Nanobody design against the ribonuclease P protein component

The target is the ribonuclease P protein component from Gammaproteobacteria.

Target sequence: MNYRFTRAQRLLTPADYSRTFDHPFRSSDRYFTVLAKAQAEKGQGRLGLAIAKKQLKKAHDRNLVKRIVRESFRLQQEKLTGFDIVVLVKGNVSLDNRQLLHQSLKQHWERIEKL

Starting nanobody, numbered sequentially along the chain: QVQLVESGGGLVQPGGSLRLSCAASGSISILIRVGWYRQAPGKQRELVAHISVRGRTDYADSVKGRFTISRDNAKNTVYLQMNSLKPEDTAVYYCNELRYYYDDNGRYYPDEYTSWGQGTQVTVSS

This is the structural model for those sequences.
Amino acid sequence: MNYRFTRAQRLLTPADYSRTFDHPFRSSDRYFTVLAKAQAEKGQGRLGLAIAKKQLKKAHDRNLVKRIVRESFRLQQEKLTGFDIVVLVKGNVSLDNRQLLHQSLKQHWERIEKL
Amino acid sequence: QVQLVESGGGLVQPGGSLRLSCAASGSISILIRVGWYRQAPGKQRELVAHISVRGRTDYADSVKGRFTISRDNAKNTVYLQMNSLKPEDTAVYYCNELRYYYDDNGRYYPDEYTSWGQGTQVTVSS
Repeated sequence: MNYRFTRAQRLLTPADYSRTFDHPFRSSDRYFTVLAKAQAEKGQGRLGLAIAKKQLKKAHDRNLVKRIVRESFRLQQEKLTGFDIVVLVKGNVSLDNRQLLHQSLKQHWERIEKL
Repeated sequence: QVQLVESGGGLVQPGGSLRLSCAASGSISILIRVGWYRQAPGKQRELVAHISVRGRTDYADSVKGRFTISRDNAKNTVYLQMNSLKPEDTAVYYCNELRYYYDDNGRYYPDEYTSWGQGTQVTVSS
């Protein structure tokens, strides 16, 4: 089983993000808000990230969270086919306990799988 | 605000077929879960079939094997193919959407349905 995260699996343009923000399925908890939009033609899941500076002021922390989210998405990508997904990061993200972040993301992915 | 419009009803002989359409108007949205419902005169509205955004289906026992619900996400439209129609299938048919979300505490909330449309009349008579 190949769990690569490829360039084709990234939301790249403002239009991609705007489409995903238009009436998506929403799943939230204290760490993340995850927005999912079904693709018109079913394909690989695609991931975009939205991390505001006001939520995480240090660039290092924002990059670390991006890495955590991308790794979680990569490992669960078969559950996420047919969806464009945006992950919004909240200020309560604890970088000292990354296992809680992975557990949170896994639950969000399972909610999308059950759609 | 999304509004659902039913179409495709009509008069048909027993054993005939019809295909109903449920199309979203207004803002573009991928419908999460859509149900077809029907209401015969003097009866309560009853569920006929559901389809989820991923295509998972469920049917009332009275229509299993005769009706097929499907969806076209590119057109944001849900269909009900009705075969082997019987006089007891005579009713006004409605579609509606169930949306849901999880809030900041991870709690599940069903959204309210969109508004009910006018429906589409299906009449099966010899």

All structures and binding changes described here are computational predictions, not experimental observations.

1. The first step swaps R99T in the binder's CDR3, and predicted binding is about the same. R99 hydrogen-bonds to the backbone of target H23, whereas the shorter threonine only grazes that residue. Elsewhere, binder I30 picks up target A40 and binder I32 picks up target F83 and L115, while binder V53 loses L115. The hydrogen bond seems dispensable, or the new packing offsets its loss. The starting design remains the parent.

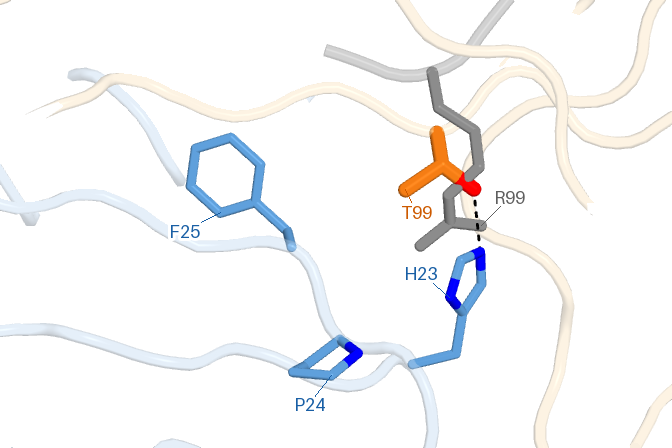
R99T beside target H23, P24 and F25, with the old side chain in gray, the new one in orange and target residues in blue. Only one of the repeated predictions is pictured each time, with dashes for its possible hydrogen bonds; the text follows the consensus of the predictions, so the two can differ.

2. With Y102S in CDR3, predicted binding is weaker. The tyrosine lies against target F25, S27 and R111, and its backbone hydrogen-bonds with that of target R26 and S28, much as neighbouring β-strands pair. The serine variant has no reliable modelled pose. Serine could form the same backbone bonds in principle, so the likely loss is the broad surface of the ring. The swap is dropped.

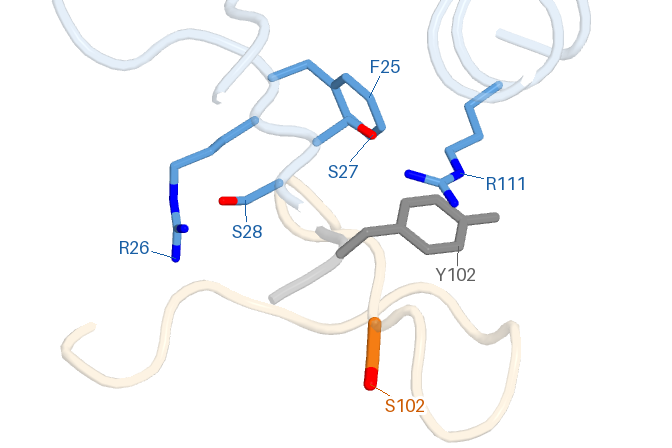
Y102S with target F25, R26, S27, S28 and R111.

3. D104E, also in CDR3, gives weaker predicted binding. D104 makes a salt bridge with target K90 and a main-chain hydrogen bond with target R30. Glutamate keeps the salt bridge but loses the hydrogen bond. Its extra methylene may prevent the loop from satisfying both at once, which suggests that negative charge alone is not enough. The parent keeps D104.

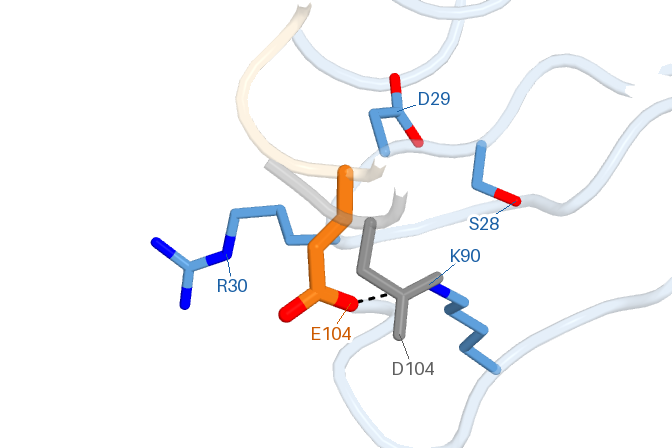
D104E with target S28, D29, R30 and K90.

4. Predicted binding is weaker for V53L in CDR2. The valine rests against L115, the target's last residue, and the leucine variant cannot be placed with confidence. Both side chains are hydrophobic, so size or shape is the more plausible problem, though there are no new contacts to confirm it. Valine stays.

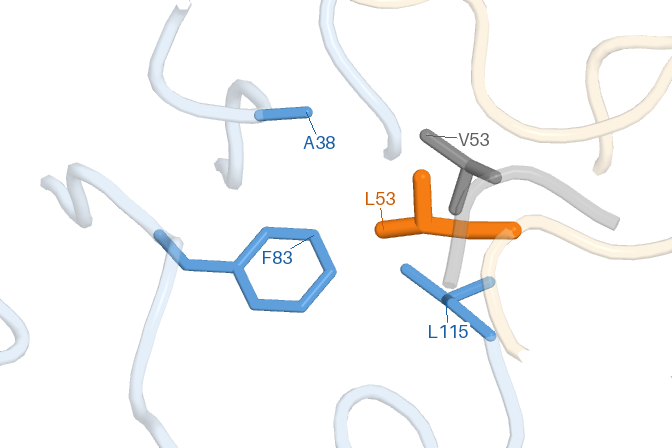
V53L with target A38, F83 and L115.

5. Swapping Y100R in CDR3 makes predicted binding weaker. Y100 lies against target F25 and L115, a nonpolar surface suited to an aromatic ring. No dependable pose emerges with arginine. A flexible, charged side chain is probably a poor cover for that surface, and the parent is unchanged.

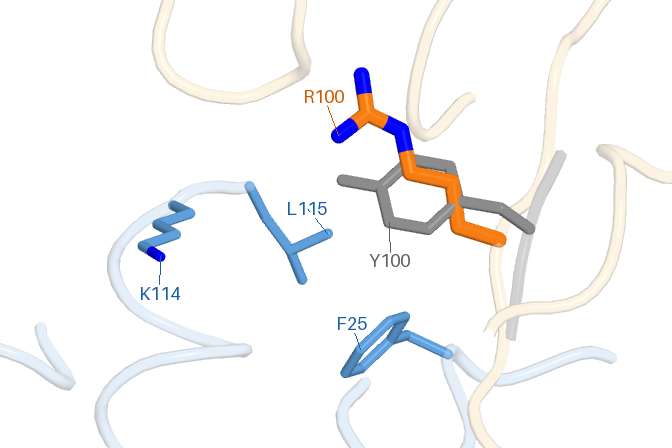
Y100R with target F25, K114 and L115.

6. For D104R in CDR3, predicted binding comes out weaker. The salt bridge to target K90 gives way to two positive charges close together, and the backbone bond to target R30 disappears. Binder I32 also loses target F25 and binder Y100 loses target L115, although binder I30 gains target A40. Repulsion probably adds to the cost of the lost bonds, and the swap is not kept.

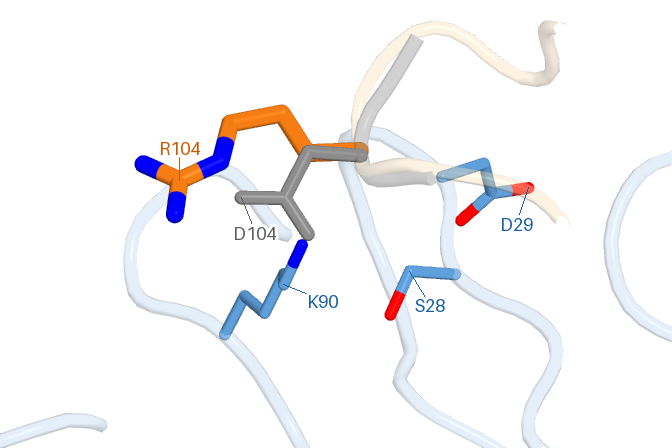
D104R with target S28, D29 and K90.

7. The CDR1 swap I30S makes predicted binding stronger. Isoleucine sits against target A38, while serine only brushes target H23 and K37, and binder Y100 loses its contact with target L115. These contacts do not explain the gain. One possibility is that a small polar residue lets the loop settle more comfortably near that histidine and lysine. I30S is carried forward, and this design becomes the parent.

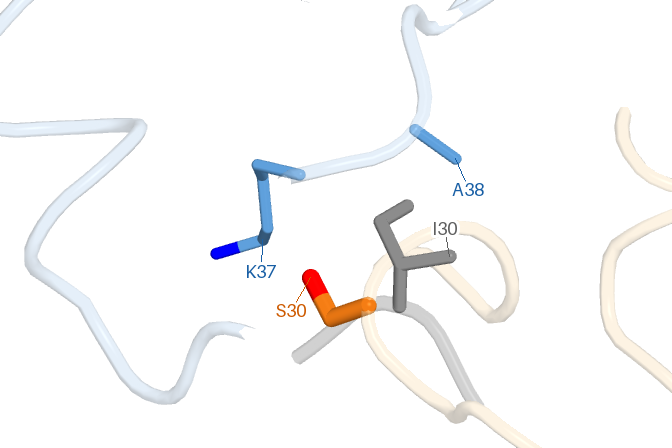
I30S with target K37 and A38.

8. With D104Y in CDR3, predicted binding is much weaker. The tyrosine leans against target D29 and R30, but both the salt bridge to target K90 and the backbone bond to R30 are gone. Binder Y100 regains target L115, which evidently does not compensate. Glutamate, arginine and tyrosine all lose the R30 bond, suggesting that aspartate's short, acidic side chain helps hold this part of the loop in position. D104 is retained.

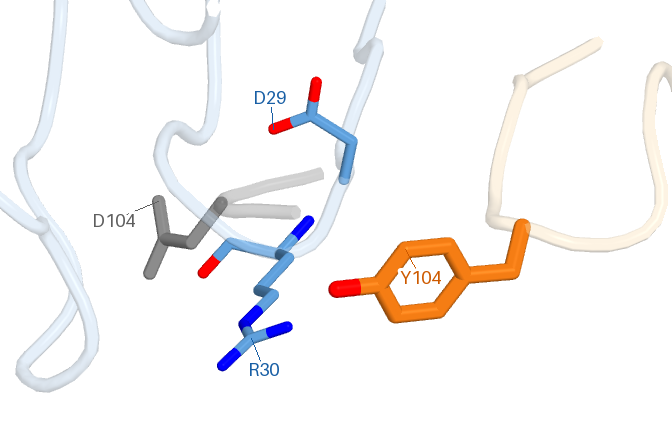
D104Y with target D29 and R30, the old binder laid onto the new pose.

9. D103R in CDR3 leaves predicted binding much weaker. D103 has only glancing contact with target R26, S28 and D29, yet the arginine variant has no trustworthy pose. Such light contacts do not account for so large a loss. A long, positive side chain may be repelled by target R26, or aspartate may help shape the loop between binder Y102 and D104. The swap is discarded.

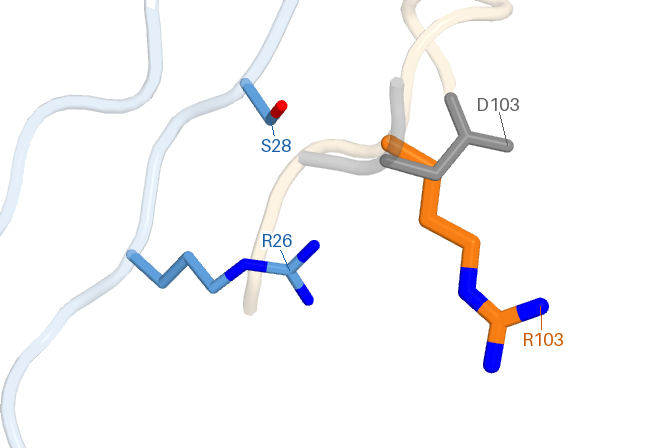
D103R with target R26 and S28.

10. Predicted binding is essentially unchanged by Y101D in CDR3. Like the tyrosine, aspartate lies against target R26, and it adds a hydrogen bond to that residue's backbone. Binder I32 gains target F83 and L115, and binder D104 gains target D29. Against that, binder V53 loses L115, and binder R54 loses its bond to the backbone of target I112 and its packing against target E113. Gains and losses appear to cancel, so the ring seems optional here. The parent keeps Y101.

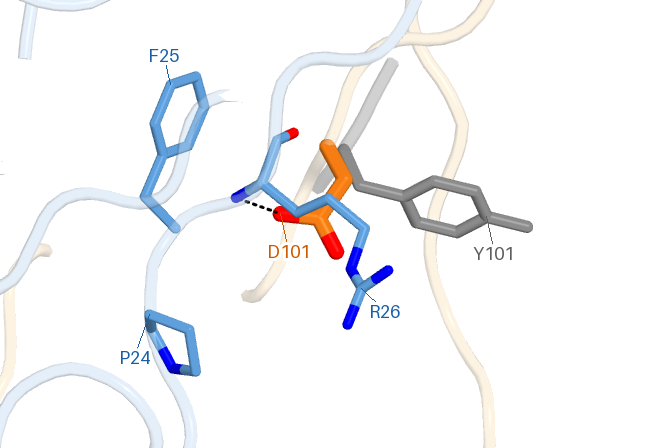
Y101D with target P24, F25 and R26.

11. Y101W, at the same CDR3 position, makes predicted binding much weaker. Tyrosine fits alongside target R26, but the tryptophan variant yields no convincing placement. Since tyrosine and the smaller aspartate are both accepted, the larger double ring may be too bulky beside this target strand. Y101 stays.

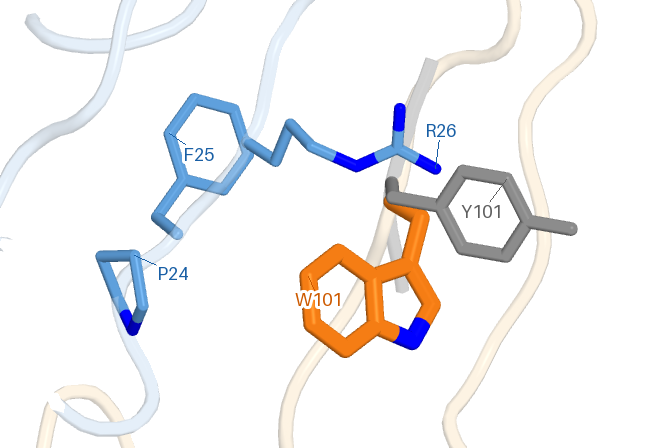
Y101W with target P24, F25 and R26.

12. The CDR3 swap Y102I gives much weaker predicted binding. In the parent, the tyrosine still touches target F25, S27 and R111 and pairs its backbone with target R26 and S28. With isoleucine, as with serine, the pose is uncertain. Hydrophobicity alone therefore seems insufficient, perhaps because a branched aliphatic group cannot reproduce a ring's flat face. The parent is unchanged.

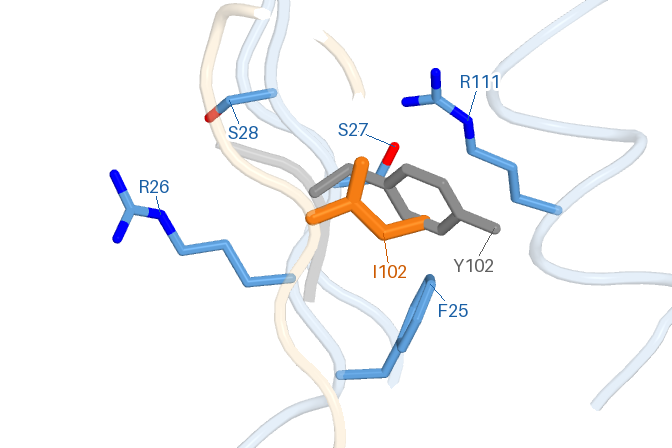
Y102I with target F25, R26, S27, S28 and R111.

13. This step repeats the CDR2 swap V53L, now alongside S30, and predicted binding is much weaker. The parent's valine touches target F83 and L115. Leucine keeps F83 but trades L115 for target A38. Binder R56 gains a hydrogen bond to the backbone of target K114, while binder G106 loses its backbone bond to target R111. The longer side chain appears to shift how the binder sits against the target's C-terminal end. Having fared poorly in both backgrounds, leucine is again dropped.

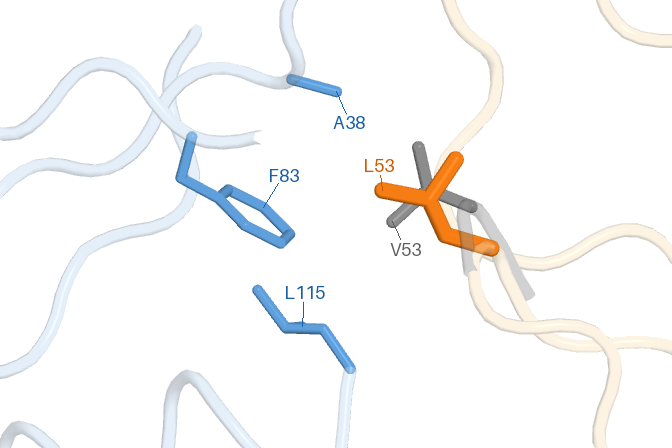
V53L with target A38, F83 and L115.

14. With Y109R in CDR3, predicted binding is stronger. Neither tyrosine nor arginine makes steady contact with the target, so the contacts offer no explanation. The target is rich in basic residues, making general charge attraction unlikely too. An indirect effect on the loop's shape is possible but not demonstrated. Y109R joins I30S in the new parent.

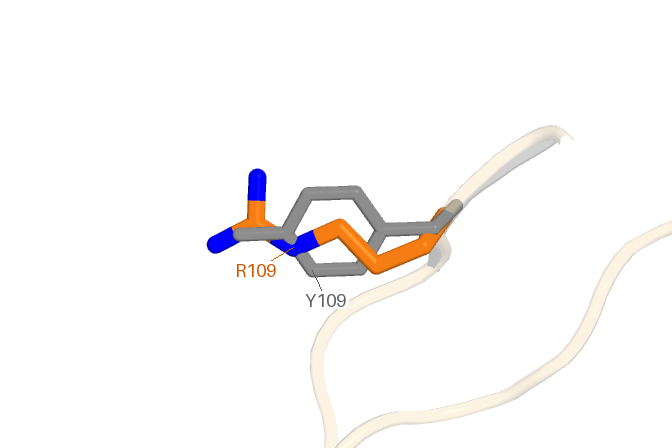
Y109R, with no target residue close enough to be drawn.

15. Next door in CDR3, Y108R makes predicted binding stronger. Neither side chain has a lasting contact with the target, but binder Y113 now settles against target H23. The swap may rearrange the far end of CDR3 so that this ring can reach the histidine, although the new contact is not proven to cause the gain. Y108R is carried into the parent.

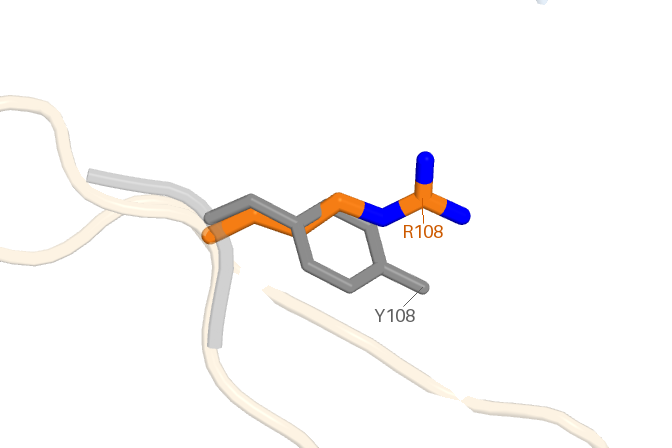
Y108R, with no target residue near enough to show.

16. Y102F in CDR3 leaves predicted binding about level. Phenylalanine preserves the contacts with target F25, S27 and R111 and the backbone pairing with target R26 and S28. Taken with the serine and isoleucine results, this suggests that the aromatic ring matters and its hydroxyl adds little. The parent keeps Y102.

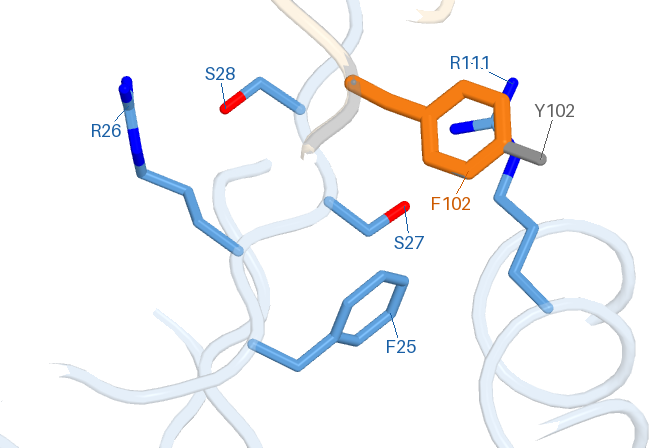
Y102F with target F25, R26, S27, S28 and R111.

The best design overall carries I30S, Y108R and Y109R. Its predicted binding is much stronger than that of the starting nanobody, and its interface is modelled with confidence.

Final sequence: QVQLVESGGGLVQPGGSLRLSCAASGSISSLIRVGWYRQAPGKQRELVAHISVRGRTDYADSVKGRFTISRDNAKNTVYLQMNSLKPEDTAVYYCNELRYYYDDNGRRRPDEYTSWGQGTQVTVSS

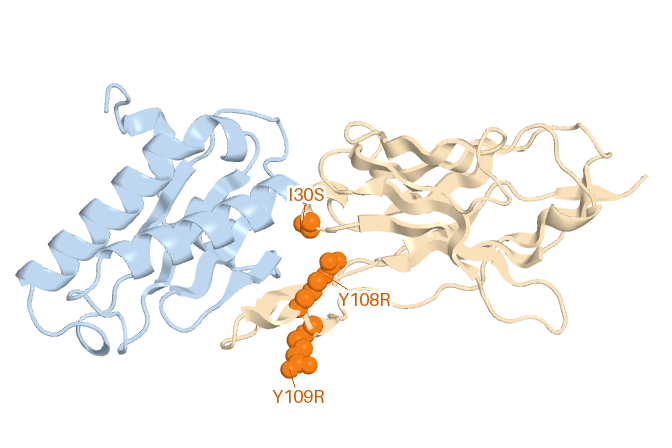
The whole final complex, with the target in pale blue, the binder in pale orange and the side chains that differ from the start as orange spheres.

The predictions favor a CDR3 that runs along the target strand from F25 to S28. Binder position 102 wants tyrosine or phenylalanine, meeting target F25, S27 and R111 while its backbone pairs with R26 and S28. Aspartate is preferred at binder position 104, where it combines a salt bridge to target K90 with a backbone bond to R30. Binder Y100 and I32 help cover target F25, and the backbone of binder G106 bonds to target R111. Binder positions 99 and 101 are more forgiving, accepting threonine and aspartate respectively.

At the target's C-terminal end, the predictions favor compact valine at binder position 53, against target F83 and L115. Binder R54 hydrogen-bonds to the backbone of target K79, T81, I112 and E113, and binder R56 to that of E113 and L115. These arginines look important, although neither is tested by a swap.

The modelled gains come from the margins: serine at binder position 30 and arginine at 108 and 109, none of which makes a firm contact itself. In the final design, binder S29 meets target A38 and binder Y113 meets target H23. The predictions argue against arginine at binder positions 100, 103 and 104, glutamate or tyrosine at 104, extra bulk at 53 or 101, and loss of the aromatic ring at 102.